The starting design is an 83-residue minibinder modelled against acetate kinase. Every complex described here is a computed model, and every binding outcome is a prediction from such models, not a measurement.

Target sequence: MKILVINAGSSSLKYQLYDMTNESVLAKGLVERIGMDSSIVTHKPTGLPDVVEVSEILEHTTAIRKVLGLLTHAEHGVIASIDEIQAVGHRVVHGGEYFKESALVDSNVKSKIRQLFDLAPLHNPASMMGIKATEANMPGVPQVVVFDTAFHQTMPEKAYLYPIPRVIYNKYKVRRYGAHGTSHEYVSKVAAEFLGKSTKDLKIITCHIGNGASVTAIHEGCSIDTSMGLTPLEGLMMGTRSGDLDPAIVPYVMNKEDLTVNEVNSMLNKHSGLLAISGVSSDMREITEGMQNGDATQP

Starting binder: DDDDDDDLSDDELADAVFRLIHRMEVDDDEDDDDELDDLMAELLIPQAREWVERSDDDDKEVVLAIVNSRTGEIRIEILREPR

Folding the sequences together gives this model.
């Protein structure tokens, strides 16, 4: 059995193909600049030379067709036929209040993901494009969605409600959702197994440290609080992300520098944190250039 | 489908995909800031120990688990043993 896993962004698609007999990576790669005439495909078959191709890939269905062509290629391929791919996995960033675990894709699951576009307007529509592109290229192949927020859906109201008017939650579902839920859940199980105990017998604090950082409190195998909030911006100071700060800073700086919402969001996510404290990016010209070049694939 | 030939059940398939997505996320965090990641871990451990020492919670065991998503390494510390 071989499983293809996909992380689709608005203009990108990352993939890895696994052999489930030993869970080894057969190939991995990245399609970038989807929607442009100069799209870049990087394909890395295990045990073979890397492949970099430039071509026009205008949408995600064509991107997946290209990936399948590379996976089955006479020289660059690692499988004989796409029929060897018996399931496809998708990372979906935001499960909202609908999803407490991974799910097989059906019409109900797709409908719920679509209803979540407002909560994750940069990420969830792209994930849906990945799901639909997979259906177009591999009809009838089972698909599974994994949500970065699902583990945290066990949090009590006192942990997930913000101290702002309740109507904002009621209308727009503005609350703490958390992030890194896949990592926190996995690591908690590994820790319990290492100690020879059930998660039911433990209180576990998990820390995910990497591109971002988050901390989760786990009681009896359930997430009960976590540091990231509505978005992964909240919480710990990170490499480029500010983490927690005085919320009055946002409107203050927007007015002083005449920033748009997107520009201040870029400032806090890309030009803050440990990078900013180190002084490497203290020049406003560098910060302004980073904001204009904004990365749509960031949380 | 409960056929045991070589097919996974829906739950087994979902669990397998969950593990594979986790592994892909670890690869996504391939930045060059290993020293920063190590520094963050070294700062978190003493704070977690202080929180537990100040706590008058129940007598359950408290464990700290830190994953370096760049390497996949998991560090496990027992902060309070059961009573």

The binder's first helix lies across target strands that include Val5, Gly89 and Val144, and its second helix meets target Cys207 and Ile209. Its first strand pairs, backbone to backbone, with the target stretch from Lys203 to Ile209, while its second strand covers the target helix bearing Val187 and Phe194. Each step mutates the best design so far, called the template.

## Step 1: Asp29Glu

Binder Asp29 sits in the loop after the first helix and has no lasting contact with the target. Would you expect Asp29Glu to help the binder engage?

Result: No, predicted engagement seems unaffected. Glutamate keeps the charge and, though longer, finds no partner either. The template stays.

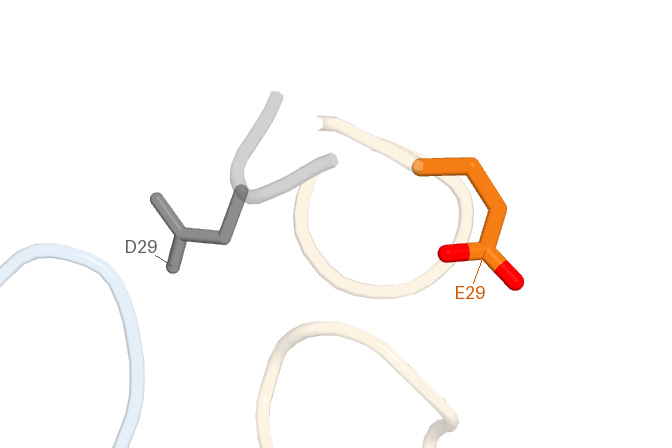
Asp29Glu, with the old binder overlaid on the new pose: the old side chain is gray, the new one orange, and target residues, blue in close-ups, are too distant to appear. Throughout, dashed lines are the polar contacts of just the one model drawn; the description keeps to bonds found in a majority of the models.

## Step 2: Ile21Leu and Asp27Gln

In the binder's first helix, Ile21 rests against target Val5, His90, Arg91 and Val146, and Asp27 hydrogen-bonds to target Gln16. Do Ile21Leu and Asp27Gln give better predicted affinity than the template has?

Result: No, about equal. Leu21 keeps the same neighbors, plausibly because it is similar in size and just as hydrophobic. Gln27 loses the hydrogen bond and only grazes target Lys14. Neither is kept.

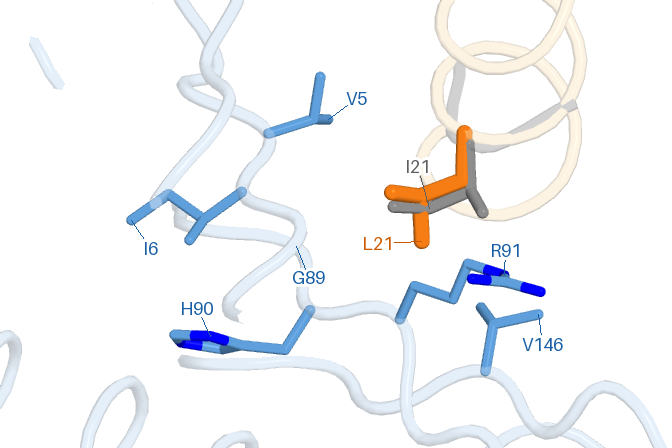
Ile21Leu among target Val5, Ile6, Gly89, His90, Arg91 and Val146.

## Step 3: Glu61Gln

Binder Glu61, just before the first strand, forms a salt bridge with target Lys197, touches Leu202 and shares a backbone hydrogen bond with Lys203. Is Glu61Gln predicted to be better, worse or a tie?

Result: A tie. Gln61 hydrogen-bonds to Lys197 and keeps the other contacts, so a neutral polar group seems an adequate substitute. The template is unchanged.

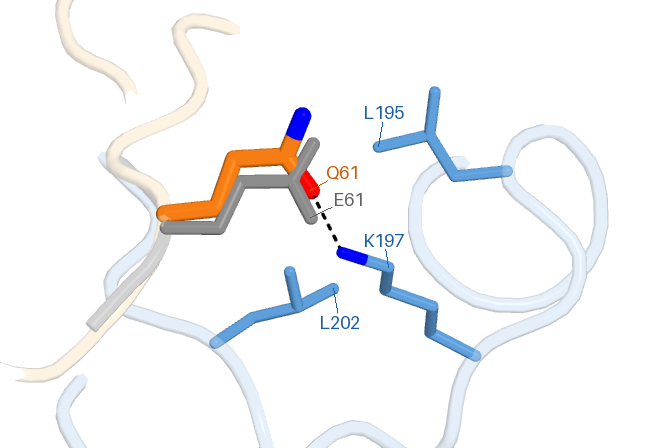
Glu61Gln beside target Leu195, Lys197 and Leu202.

## Step 4: Glu25Ala

Binder Glu25, in the first helix, makes a salt bridge with target Arg91 but also lies near the negative Asp148. Which way does predicted affinity move with Glu25Ala?

Result: It stays about where it was. Alanine makes no stable contact, and losing an attraction and a repulsion together may even out. The mutation is dropped.

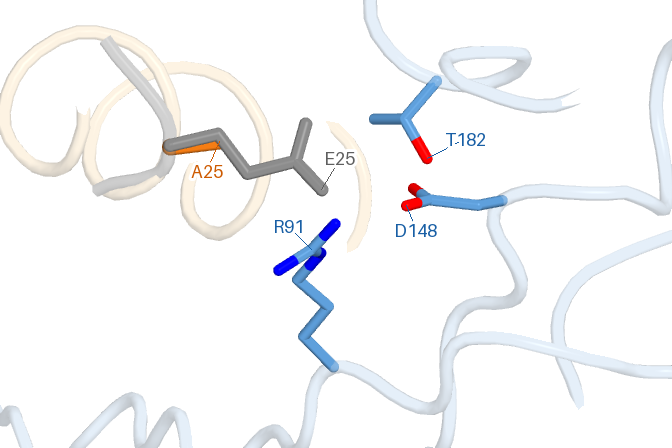
Glu25Ala near target Arg91, Asp148 and Thr182.

## Step 5: Asp10Met

Binder Asp10, early in the first helix, leans on target Leu104. Does Asp10Met reduce predicted affinity?

Result: No, it leaves it much as it is. Methionine should suit a leucine neighbor, but it reaches no additional target residue. Asp10 stays.

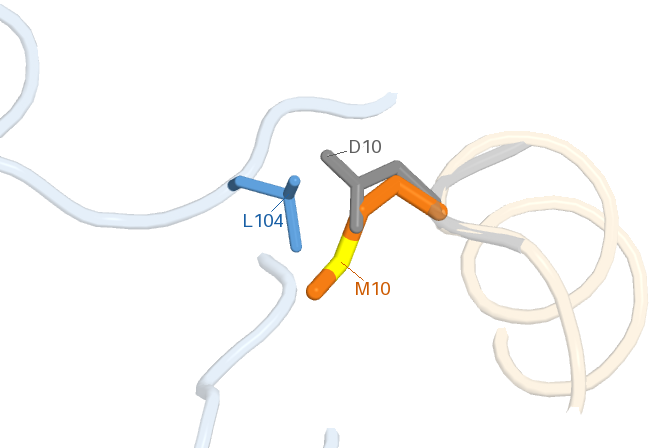
Asp10Met next to target Leu104.

## Step 6: Lys60Val and Val63Ile

Binder loop residue Lys60 touches target Lys203 and forms a salt bridge with Glu220. Binder Val63, in the paired strand, contacts target Leu195. Do Lys60Val and Val63Ile help or hurt predicted binding?

Result: Neither. Val60 gives up the salt bridge, while the larger Ile63 reaches target Leu202 and Ile204 as well. These effects may cancel, or both may be small. The template stands.

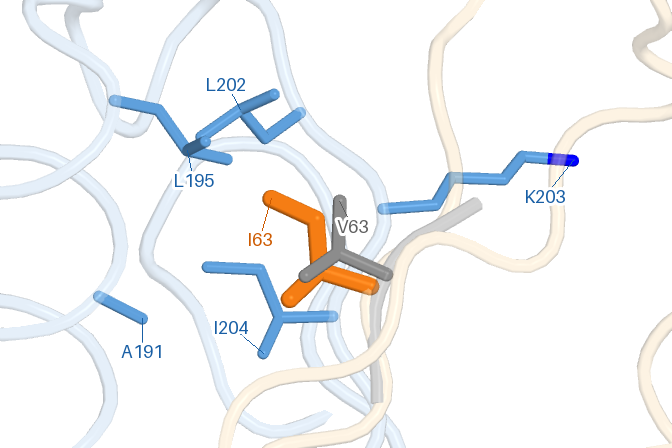
Val63Ile with target Ala191, Leu195, Leu202, Lys203 and Ile204.

## Step 7: Met40His

Binder Met40, in the second helix, lies against target Ile209. Would you expect Met40His to improve engagement?

Result: No, the modelled engagement is about the same. His40 additionally touches target Ala213 and Met238 and hydrogen-bonds to the backbone of Met237. The cost of partly burying a polar ring may offset these additions. Met40 is retained.

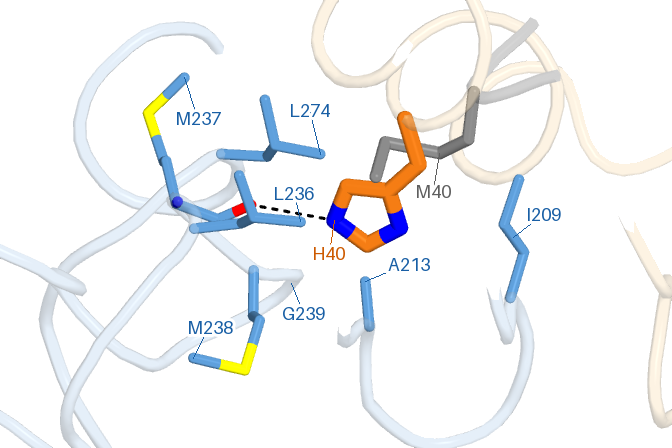
Met40His near target Ile209, Ala213, Leu236, Met237, Met238, Gly239 and Leu274.

## Step 8: Glu25Ser and Val67Leu

Binder Glu25 sits between target Arg91 and Asp148. Binder Val67, in the paired strand, touches target Val187 and His208 and bonds through its backbone to Cys207 and Ile209. Do Glu25Ser and Val67Leu give better predicted affinity than the template has?

Result: Yes, better, and this becomes the template. Ser25 has no regular target partner. Leu67 keeps the backbone bonds and Val187 but loses His208. Since alanine at position 25 changed little, a better fit of leucine against Val187 is a reasonable guess, but neither mutation is tested alone.

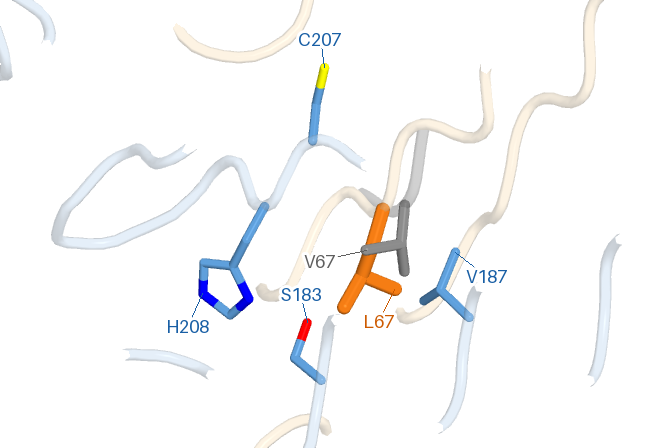
Val67Leu beside target Ser183, Val187, Cys207 and His208.

## Step 9: Glu61Gln

In the new template, binder Glu61 still pairs with target Lys197. Does Glu61Gln now rate as better, worse or a tie in the predictions?

Result: A tie. A hydrogen bond again replaces the salt bridge, suggesting that the charge is dispensable. Glu61 remains.

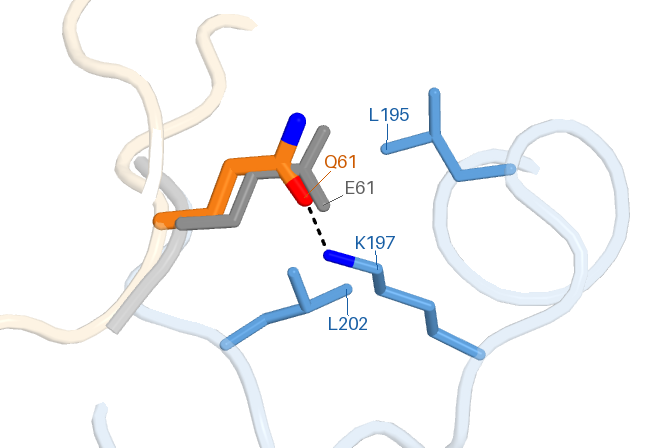
Glu61Gln with target Leu195, Lys197 and Leu202.

## Step 10: Asp28Ile

Binder Asp28, just past the first helix, forms a salt bridge with target Lys14. In which direction does Asp28Ile move the expected affinity?

Result: Essentially nowhere. Ile28 settles on no target residue, so the lost bridge probably contributes little, as is common for charge pairs exposed to water. The template holds.

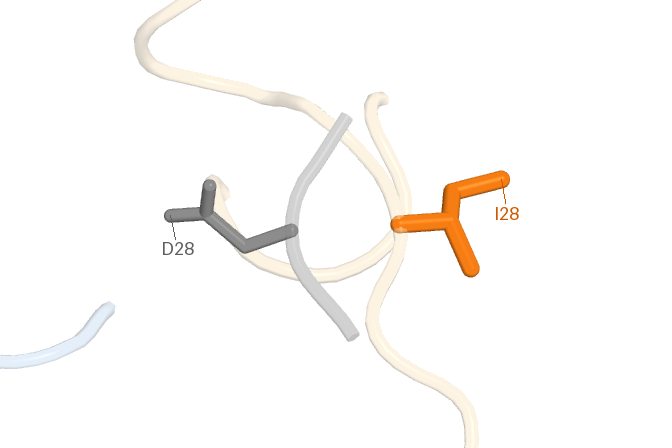
Asp28Ile, with the old binder overlaid on the new pose and no target residue near enough to draw.

## Step 11: Glu61Val and Ser69Leu

These binder residues flank the paired strand. Glu61 bridges to target Lys197, while Ser69 touches target His208 and hydrogen-bonds to the Ile209 backbone through both its own backbone and its hydroxyl. Do Glu61Val and Ser69Leu reduce predicted affinity?

Result: Yes, they reduce it, and both are discarded. Val61 still touches Lys197 but offers it no polar group. Leu69 adds contact with target Gly210 but lacks the hydroxyl bond, and binder Arg70 loses its hold on Gly210. Lost polar bonding at either end could be responsible.

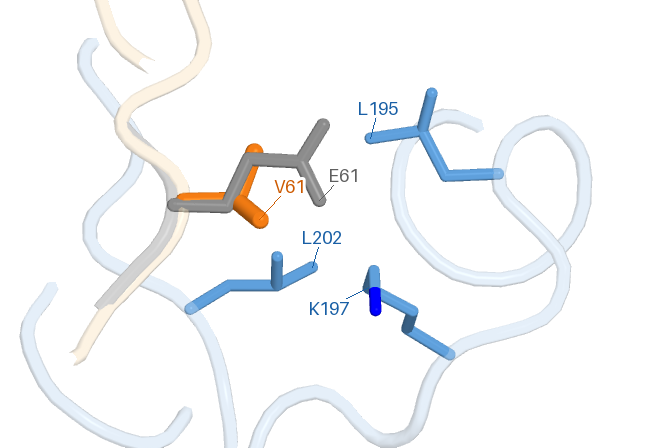
Glu61Val near target Leu195, Lys197 and Leu202.

## Step 12: Ile66Lys

Binder Ile66, in the paired strand, rests against target Cys207 and Ile209. Does Ile66Lys help or hurt the modelled binding?

Result: It helps greatly, and the variant becomes the template. Lys66 touches the same residues, presumably with its hydrocarbon stem, and forms no salt bridge with the target, so its own contacts do not explain the gain.

The binder's second helix does change partners. Binder Asp38 now meets target Ile209, Ala41 replaces Leu44 against target Cys207, and Met40 trades target Ile209 and Leu274 for Leu236. Lysine may let this helix settle more favorably.

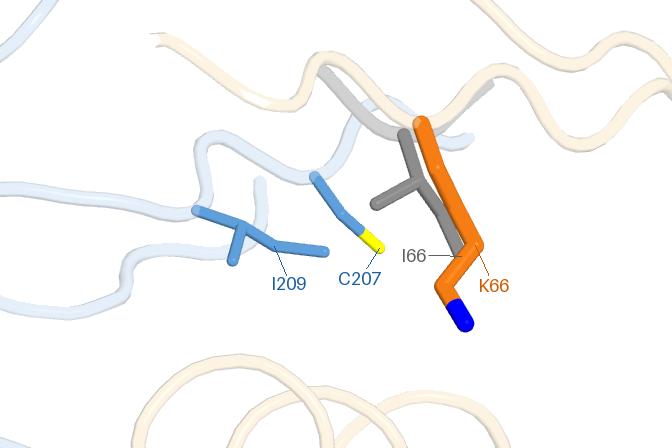
Ile66Lys against target Cys207 and Ile209.

## Step 13: His22Phe and Asp28Ile

Binder His22, in the first helix, contacts target Ser183 and Tyr186, and binder Asp28 pairs with target Lys14. Should His22Phe and Asp28Ile help the binder engage?

Result: No, engagement appears unchanged in the prediction. Phe22 keeps the same partners, suggesting that either ring serves, and Ile28 again loses the salt bridge. Neither is carried forward.

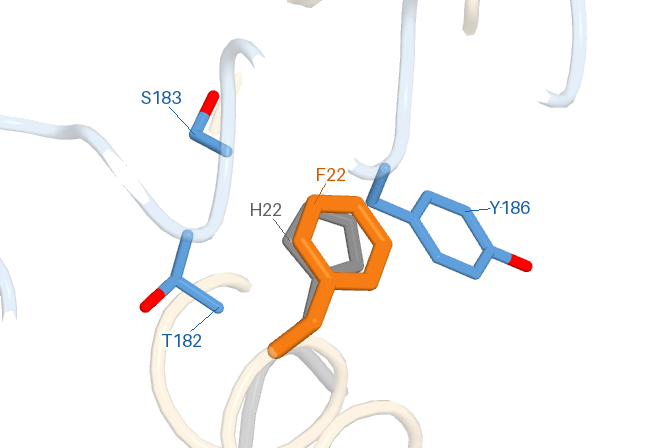
His22Phe beside target Thr182, Ser183 and Tyr186.

## Step 14: Ala48Phe and Glu61Gln

Binder Ala48, in the second helix, sits against target Ile205, and binder Glu61 bridges to target Lys197. Do Ala48Phe and Glu61Gln improve on the template's predicted affinity?

Result: No, it is poorer, so the template stays. Phe48 contacts target Val215, Ala217 and Asp225 instead of Ile205, and binder Asp38, Met40 and Ile45 lose contacts along the same helix. Gln61 touches Lys197 without a salt bridge. Because Glu61Gln tied on earlier templates, the likelier cause is the bulky ring displacing the helix, though Ala48Phe is not tested alone.

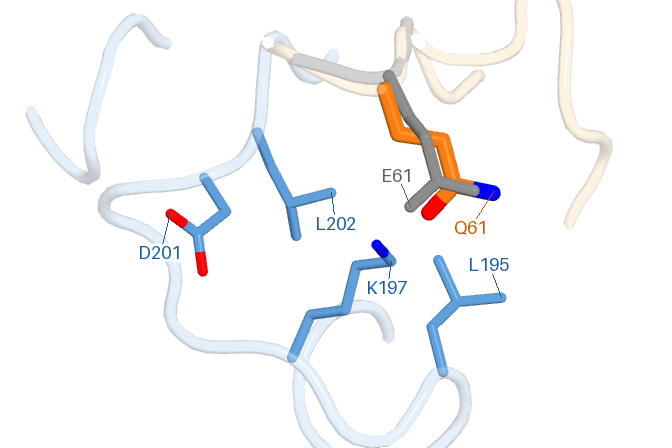
Glu61Gln near target Leu195, Lys197, Asp201 and Leu202.

## Step 15: Trp51Tyr

Binder Trp51, also in the second helix, covers target Ala217, Asp225 and Thr226 and hydrogen-bonds to Asp225. Is the prediction for Trp51Tyr better, worse or a tie?

Result: Far worse, and Trp51 is kept. Tyr51 touches only Asp225, without the hydrogen bond, and binder Asp38, Met40 and Ala41 lose the contacts that came with Lys66. Tryptophan's broad ring and NH donor probably anchor the helix in a way tyrosine cannot.

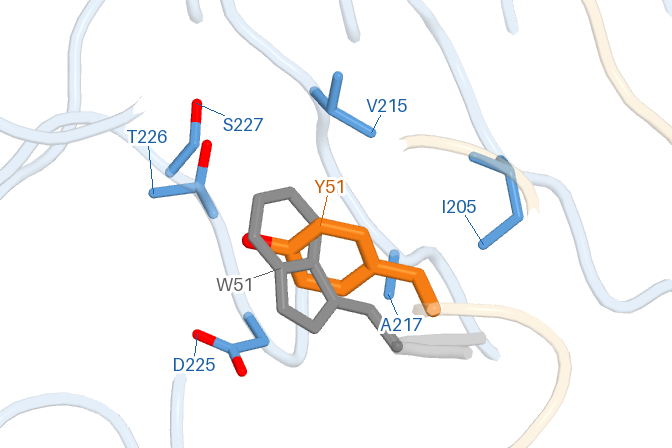
Trp51Tyr, with the old binder overlaid on the new pose, near target Ile205, Val215, Ala217, Asp225, Thr226 and Ser227.

## What the predictions favor

The best design is the template from step 12, carrying Glu25Ser, Ile66Lys and Val67Leu. Its modelled interface is confident, and it is predicted to bind far better than the start.

Final binder: DDDDDDDLSDDELADAVFRLIHRMSVDDDEDDDDELDDLMAELLIPQAREWVERSDDDDKEVVLAKLNSRTGEIRIEILREPR

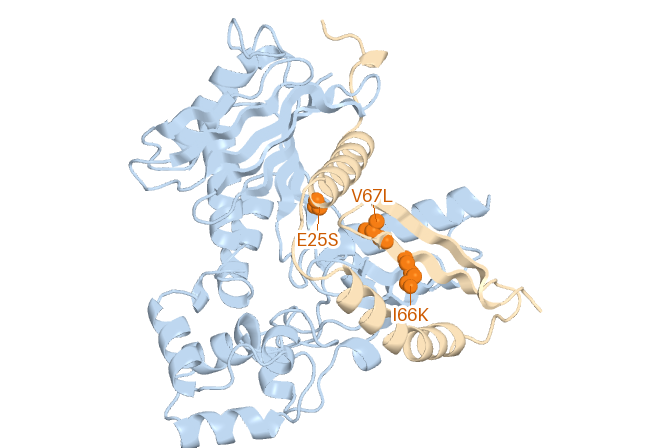
The final complex, with the target pale blue, the binder pale orange and side chains that differ from the start as orange spheres.

The models favor a binder strand, residues 61 to 69, paired with target Lys203 to Ile209. Lysine is strongly preferred to isoleucine at binder position 66, and leucine at 67 faces target Val187, although its benefit is seen only together with Ser25. The second helix does best with tryptophan at 51, bonded to target Asp225, and probably needs a small residue at 48.

Hydrophobic binder residues carry much of the remaining interface: Leu13, Val17, Leu20, Ile21 and Met24 in the first helix, and Ile74, Ile76 and Ile78 in the second strand. Of these, only position 21 is varied, and it appears to accept leucine. Charge at binder positions 10, 25, 28 and 61 seems optional, and extra contacts at 40 or 63 bring no evident predicted gain.

The predictions argue against shrinking Trp51 to tyrosine and, less certainly, against bulk at 48. They also disfavor making both 61 and 69 hydrophobic, so polar side chains are the safer choice at the ends of the paired strand.